# Side-chain replacements in a minibinder for a bacterial DUF6950 protein

The target was a DUF6950 domain-containing protein from bacteria.

Target sequence: MKRLTTWTQQLTQFITGKKHQPFEWGVNDCCLFAADAVLAITGEDPAIQFRNRYSTRLGAARVLKNEGHDNIESAITAMLGEPVPRLSVRRGDVVLVDLNGDMTAGIMFGQVLAPGEQGIATVSPLDITTVWRVG

Starting binder: MTYLEKFGEFIKKVVEENGLPSEEALLYYNSFFDEDGNFYPMPDEILEEGIKAFLKFLGLTEEFEKSL

Predicted starting complex, target first:
């Protein structure tokens, strides 16, 4: 997939519109938030086969397993291709962060952004374990 | 000149004079600059939080604030 020529504006507008939207399984979880950002900056939805198929944590795990994935890293790799070197991360790339053993997807935008209970939360880039190039 | 543009020029000058202090500084730097070192100025409250985090990582928060 390829970034739109307006991708910097599209990403900023996406983040601004999501700023106060809380985490919700099947709507705005860490993977769907990252997929929505990719859709905004490329015009292509990497998560189209997963949307509207779950609404709970257990449901998300079941959908991943049914698609042949034991974890979200495998699912993101299937959607976006093989990871790139960690230190090559760019604004708008999808990342995986390790939050005390909890692997969470996010989007790179000055820091790592992911949905939290009250809207977008930030995570230190130092916690990035895996980077997927978007476009 | 905007806050983001002042930050971009400040970091360019630091990198030109001293280089980045560690390879892990790249995790922050690459969110703001491309492969050629060109800055992507874009106003946003969340991006400003990232700028503050990077300045803190570098130990340059006060120096930048004095340059404003």
């Amino acid at each position: 997939m390829k970034r739109l020529t307006t991708w910097t504006q599209q990403l900023t507008q996406f983040i601004t519109g999501k700023k106060h939207q809380p985490f919700e399984w099947g709507v705005n979880d860490c993977c769907l938030f990252a997929a929505d950002a990719v859709l905004a900056i490329t015009g292509e939805d990497p998560a189209i086969q997963f949307r509207n198929r779950y609404s709970t944590r257990l449901g998300a795990a079941r959908v991943l397993k049914n698609e042949g994935h034991d974890n979200i890293e495998s699912a993101i790799t299937a959607m976006l291709g093989e990871p790139v070197p960690r230190l090559s991360v760019r604004r708008g790339d999808v990342v995986l962060v390790d939050l005390n053993g909890d692997m969470t997807a996010g989007i790179m935008f000055g820091q790592v952004l992911a949905p939290g209970e009250q809207g977008i939360a930030t995570v230190s880039p130092l916690d990035i374990t895996t980077v997927w190039r978007v476009g | 000149m905007t806050y983001l543009e002042k930050f971009g020029e400040f970091i360019k000058k630091v990198v030109e004079e001293n280089g980045l202090p560690s390879e892990e500084a790249l995790l922050y730097y690459n969110s703001f600059f491309d492969e050629d070192g060109n800055f992507y100025p874009m106003p946003d409250e969340i991006l400003e939080e990232g700028i503050k985090a990077f300045l803190k990582f570098l130990g340059l928060t006060e120096e930048f604030e004095k340059s404003l």

All structures and binding effects described here were computed, and none was measured.

## Helix 2 and the target's Leu87 to Arg91 segment

The first variant was Asn30Arg. In the starting design, which served as the initial reference, binder Asn30 hydrogen-bonded to the backbone of target Leu87. The variant was predicted to bind about as avidly as the reference and was not kept. Arg30 lay against target Val89 and made a backbone-to-backbone hydrogen bond with target Arg91, while binder Tyr40 reached target Thr8. These gains may have offset the loss of the Leu87 bond and of the salt bridge between binder Glu24 and target Arg86.

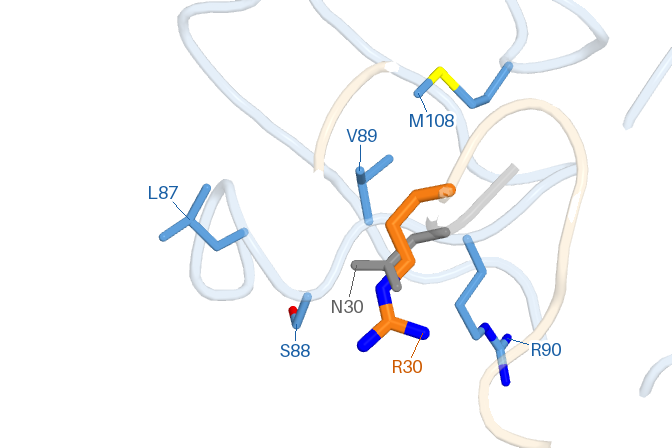
Asn30Arg beside target Leu87, Val89 and Arg90, with the old side chain in gray, the new one in orange and target residues in blue. These views use one predicted model apiece and draw its polar contacts as dashes; a bond that most other predictions lack is treated as absent in the text.

Ser31Tyr replaced a serine that nestled against target Met108 and Gly110, hydrogen-bonding to the Gly110 backbone and, through its own backbone, to target Arg91. Modelling left this variant far less able to bind. No reliable complex emerged, probably because a phenol ring could not fit where the small hydroxyl had met the target's main chain.

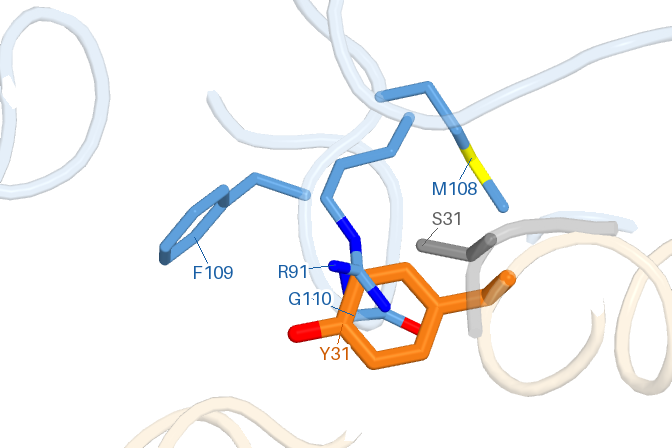
Ser31Tyr near target Arg91, Met108 and Gly110.

## Helices 2 and 3 around target Gly110

Gly50Arg changed a glycine in helix 3 that only grazed target Gly110 and Gln111. The prediction had this binder holding the target much less tightly. Its placement was uncertain, suggesting that the helix passed too close to the target to admit a long, charged side chain.

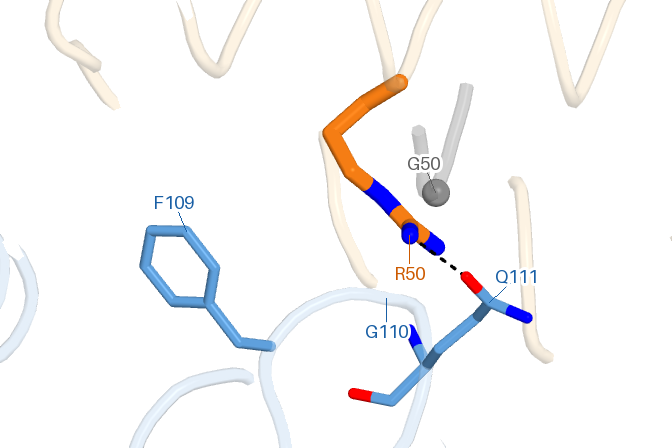
Gly50Arg near target Phe109, Gly110 and Gln111.

Gly50Leu put a hydrophobic side chain at the same lightly touching position. It yielded a far looser binder in the calculation. Again no dependable pose was found, which pointed to bulk, more than charge, as the difficulty.

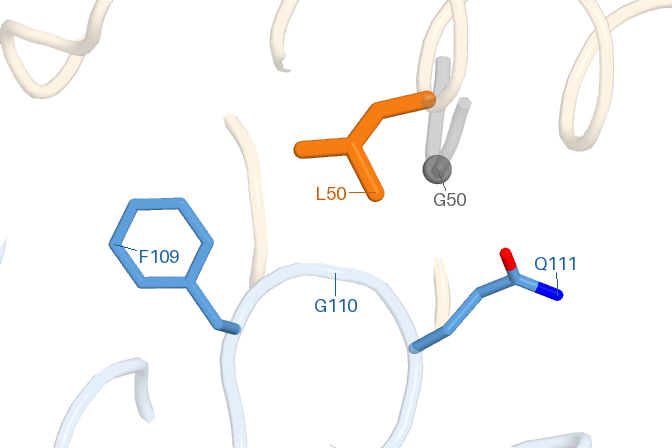
Gly50Leu near target Phe109, Gly110 and Gln111.

Asn30Trp/Phe57Val altered both the asparagine bonded to target Leu87 and a helix 3 phenylalanine resting on target Leu126. This binder was expected to bind less avidly than the reference. Trp30 touched target Val89 and Arg90 and formed a backbone bond with Arg91, but Val57 made no lasting contact, and the salt bridge to target Arg86 disappeared. Shortening residue 57 may have cost hydrophobic contact, although the two replacements could not be judged separately.

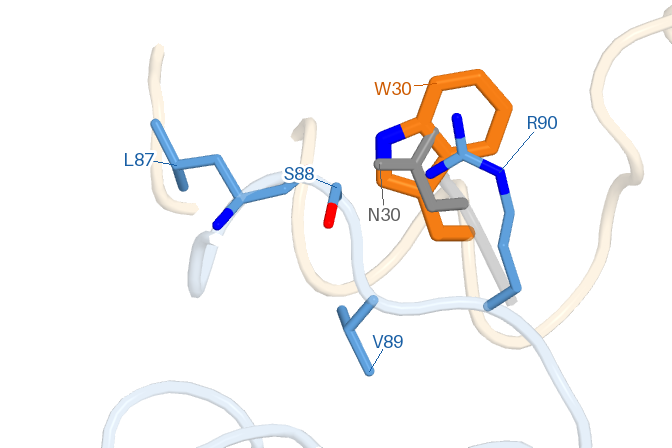
The Asn30Trp replacement beside target Leu87, Val89 and Arg90.

Gly50Thr placed a smaller, branched residue where the glycine skimmed target Gly110 and Gln111. The variant was predicted to be less able to bind. Thr50 did settle against target Gly110, but the binder's loop contacts shifted: Pro43 met target Thr12 and Phe109, while Met42 left target Thr8 and Asp44 left target Thr12 and Thr16. Even this modest side chain apparently disturbed the fit, so glycine stayed.

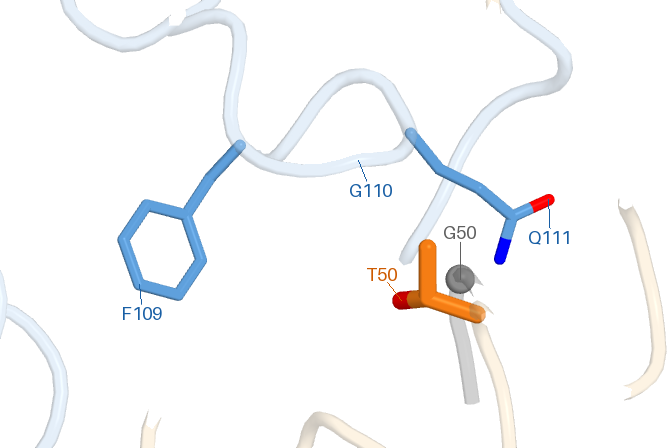
Gly50Thr near target Phe109, Gly110 and Gln111.

Tyr28Ser removed a helix 2 ring that covered target Pro125 and Leu126. The computed result was much weaker binding. The binder could no longer be positioned with confidence, plausibly because serine was too small and polar to cover this hydrophobic patch.

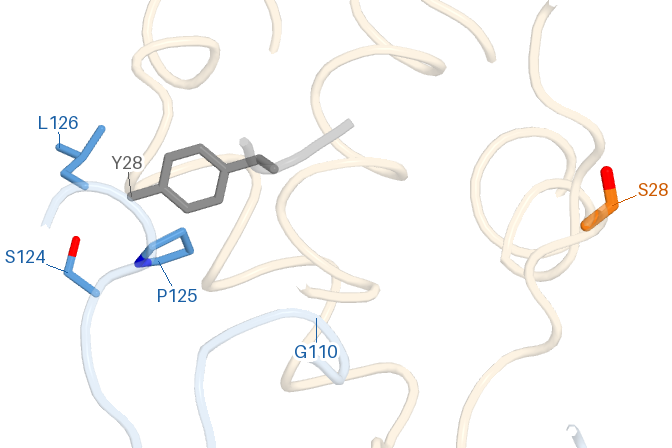
Tyr28Ser, overlaid on the reference pose, near target Pro125 and Leu126.

Asn30Asp exchanged the amide bonded to target Leu87 for a carboxylate of similar shape. It yielded a much looser predicted binder, with no trustworthy pose. Aspartate cannot donate a hydrogen bond as asparagine does, and its negative charge would probably be repelled by the target's backbone carbonyls. The starting design remained the reference.

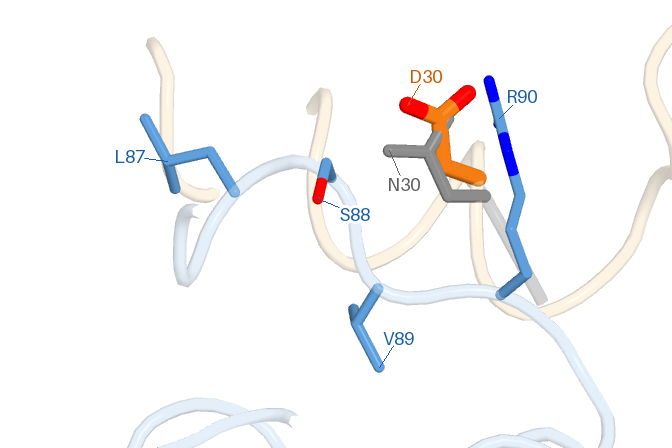
Asn30Asp, overlaid on the reference pose, beside target Leu87, Val89 and Arg90.

## The binder's loop and the end of helix 2

Met42Asp replaced a loop methionine lying on Thr8 and Thr12 of a target helix. The binder with Met42Asp was predicted to bind more avidly and became the reference. Asp42 stayed against target Thr8 and now hydrogen-bonded to it. A short hydrogen-bond acceptor seemed to suit this hydroxyl-bearing surface better than a flexible nonpolar chain.

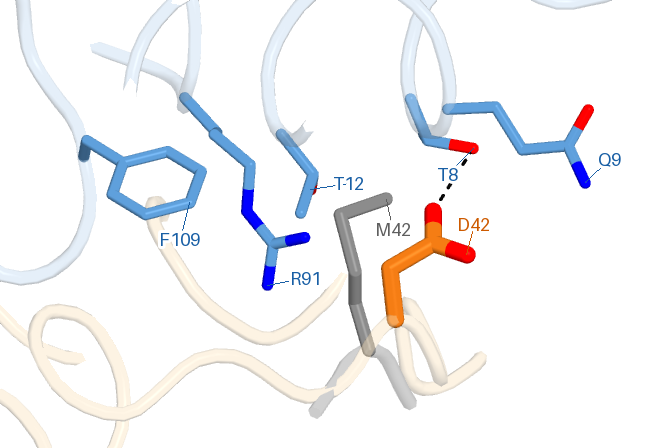
Met42Asp near target Thr8, Thr12 and Phe109.

Tyr40Asp changed a loop tyrosine that, in the new reference, leaned on target Trp7 and Arg91. This variant was expected to be less able to bind and was set aside. Asp40 only brushed target Thr8 and Arg91, forming no salt bridge. Backbone bonds to target Arg91 rearranged, and binder Asp42 lost its bond to target Thr8. The broad ring was apparently worth more here than an opposite charge.

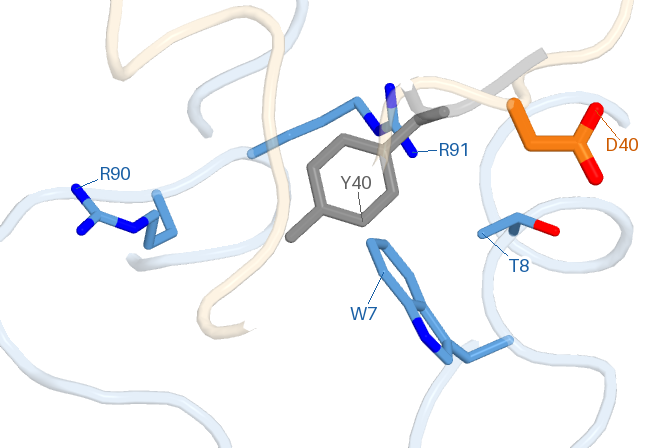
Tyr40Asp near target Trp7, Thr8 and Arg91.

Phe32Thr replaced the helix 2 phenylalanine that sat on target Gly110. In the model, the binder held the target less tightly. Thr32 made only glancing contact with target Arg91. Glycine leaves its backbone exposed for a flat ring to lie on, and threonine was probably too short to reach it.

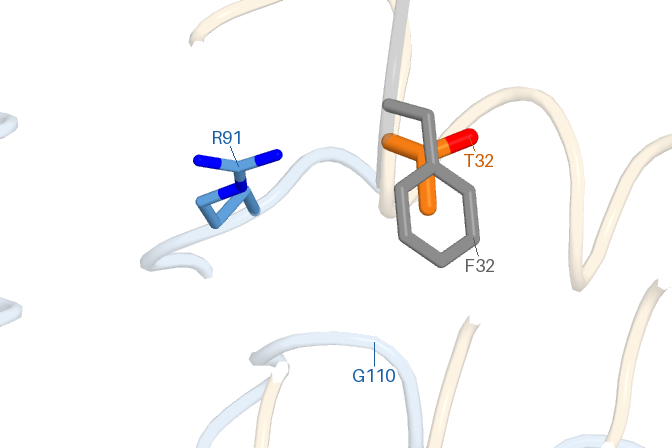
Phe32Thr near target Arg91 and Gly110.

Asn30Ser shortened the side chain bonded to target Leu87. It yielded a looser predicted binder, so Asn30 was retained. Ser30 was only marginally in touch with the target, and binder Phe32 and Asp42 lost their contacts with target Gly110 and Thr8, respectively. Serine seemed too short either to keep the Leu87 bond or to compensate as arginine had.

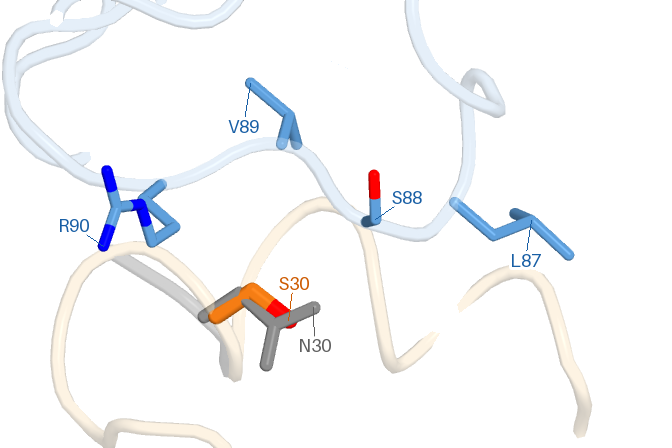
Asn30Ser beside target Leu87, Val89 and Arg90.

## The surface around target Phe109 and its neighbors

Ile46Tyr enlarged a helix 3 residue that touched target Lys19, Phe109, Leu113 and Ile120. This binder was expected to bind more avidly and took over as the reference. Tyr46 kept those partners and also reached target Ile15 and Thr122. The ring probably filled this largely hydrophobic site more completely, outweighing losses that included binder Asp44's hydrogen bond to target Thr16.

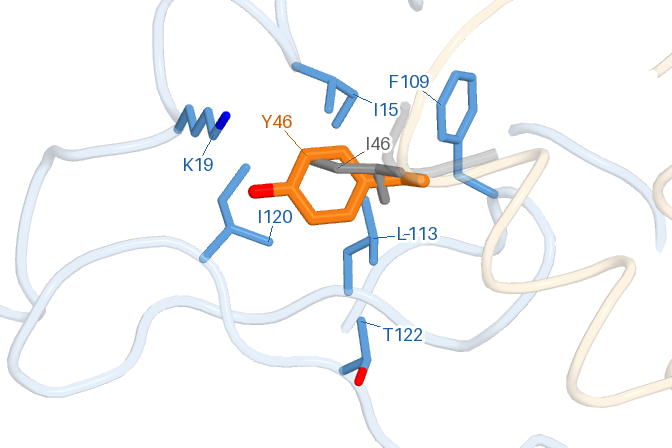
Ile46Tyr among target Ile15, Lys19, Phe109, Leu113, Ile120 and Thr122.

Leu47Phe changed the adjacent leucine, which lay against target Arg91 and Phe109. The variant was computed to be better able to bind and became the reference. Phe47 had the same partners, so its own contacts did not explain the gain, though a ring may fit well between arginine and phenylalanine. Nearby, binder Asp42 gained a hydrogen bond to target Thr12 and binder Tyr40 a backbone bond to target Arg91, while binder Phe33 lost one to target Arg90.

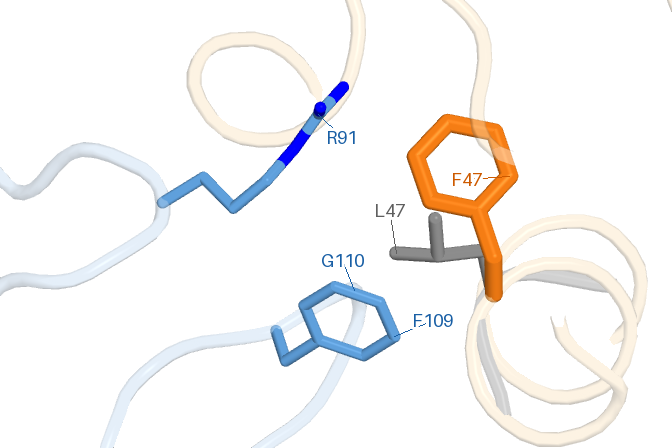
Leu47Phe near target Arg91, Phe109 and Gly110.

Asn30Arg was tried on this reference, where the asparagine bonded to target Leu87 and also touched target Arg90. The prediction left the binder holding the target about as tightly, and Asn30 stayed. Arg30 kept the Arg90 contact and traded the Leu87 bond for a backbone bond with target Arg91, apparently an even exchange once more.

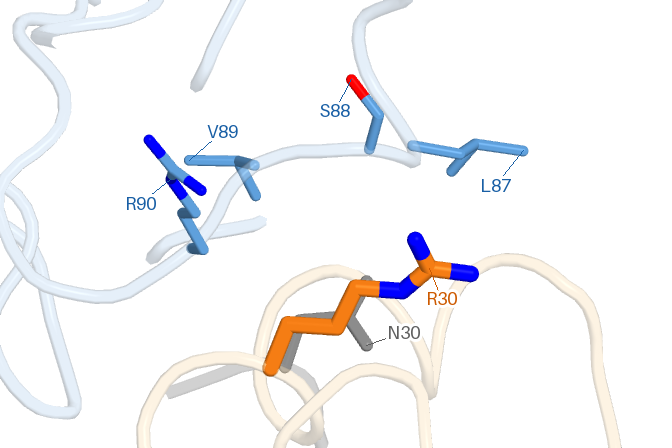
Asn30Arg beside target Leu87, Val89 and Arg90.

Val14Ile/Asp44Asn changed a helix 1 valine with no persistent target contact and a loop aspartate resting on target Thr12 and Phe109. The pair yielded a tighter predicted binder and was adopted. Ile14 also stayed clear of the target, whereas Asn44 kept the Phe109 contact and restored the hydrogen bond to target Thr16. Binder Asn30 gained a bond to the target's Val89 backbone, and binder Tyr46 left target Lys19. A neutral amide may suit the edge of a hydrophobic site, and isoleucine may improve the binder's own packing, but neither replacement was tested alone.

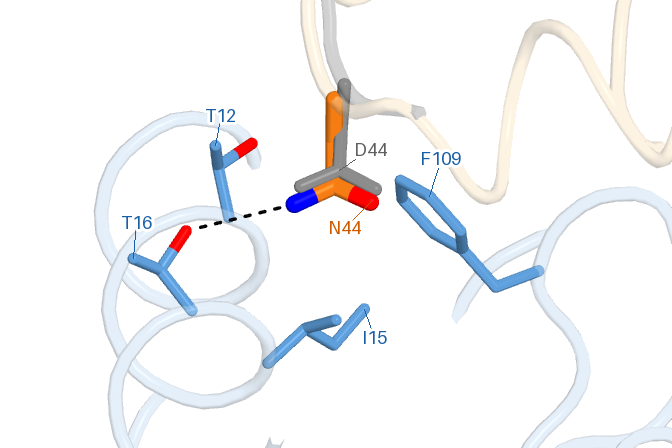
The Asp44Asn replacement near target Thr12, Thr16 and Phe109.

## The interface as a whole

The best design carried Val14Ile/Met42Asp/Asp44Asn/Ile46Tyr/Leu47Phe. It was predicted to bind far better than the starting design, with a confidently modelled interface.

Final binder: MTYLEKFGEFIKKIVEENGLPSEEALLYYNSFFDEDGNFYPDPNEYFEEGIKAFLKFLGLTEEFEKSL

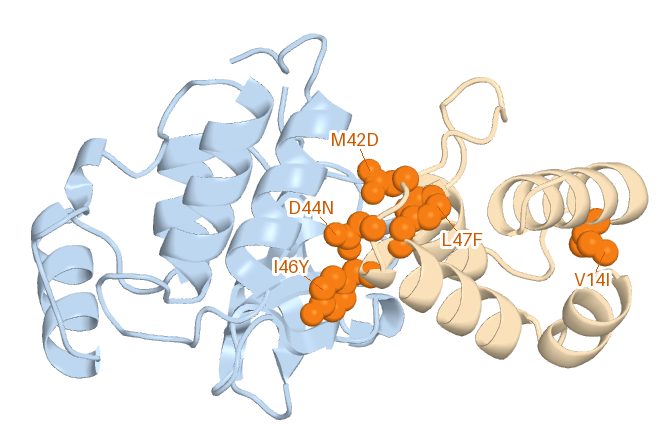
The final complex, with the target in pale blue, the binder in pale orange and side chains that differ from the start as orange spheres.

The predictions favored aromatic binder residues at several sites: Tyr28 on target Pro125 and Leu126, Phe32 on target Gly110, Tyr40 on target Trp7 and Arg91, and Tyr46 and Phe47 around target Phe109. Binder Leu27 and Phe57 also covered target Leu126, and binder Glu24 and Glu45 formed salt bridges with target Arg86 and Lys19, though none of these was varied alone.

Along the target's threonines, the models favored short polar residues, namely binder Asp42 and, with less certainty, Asn44. Binder position 30 did equally well with asparagine or arginine. Where the binder ran close to target Gly110, the small Ser31 and Gly50 were preferred. The predictions argued against a bulky residue at binder position 31, added side chains at 50, aspartate or serine at 30, and small polar residues in place of the rings at 28, 32 and 40.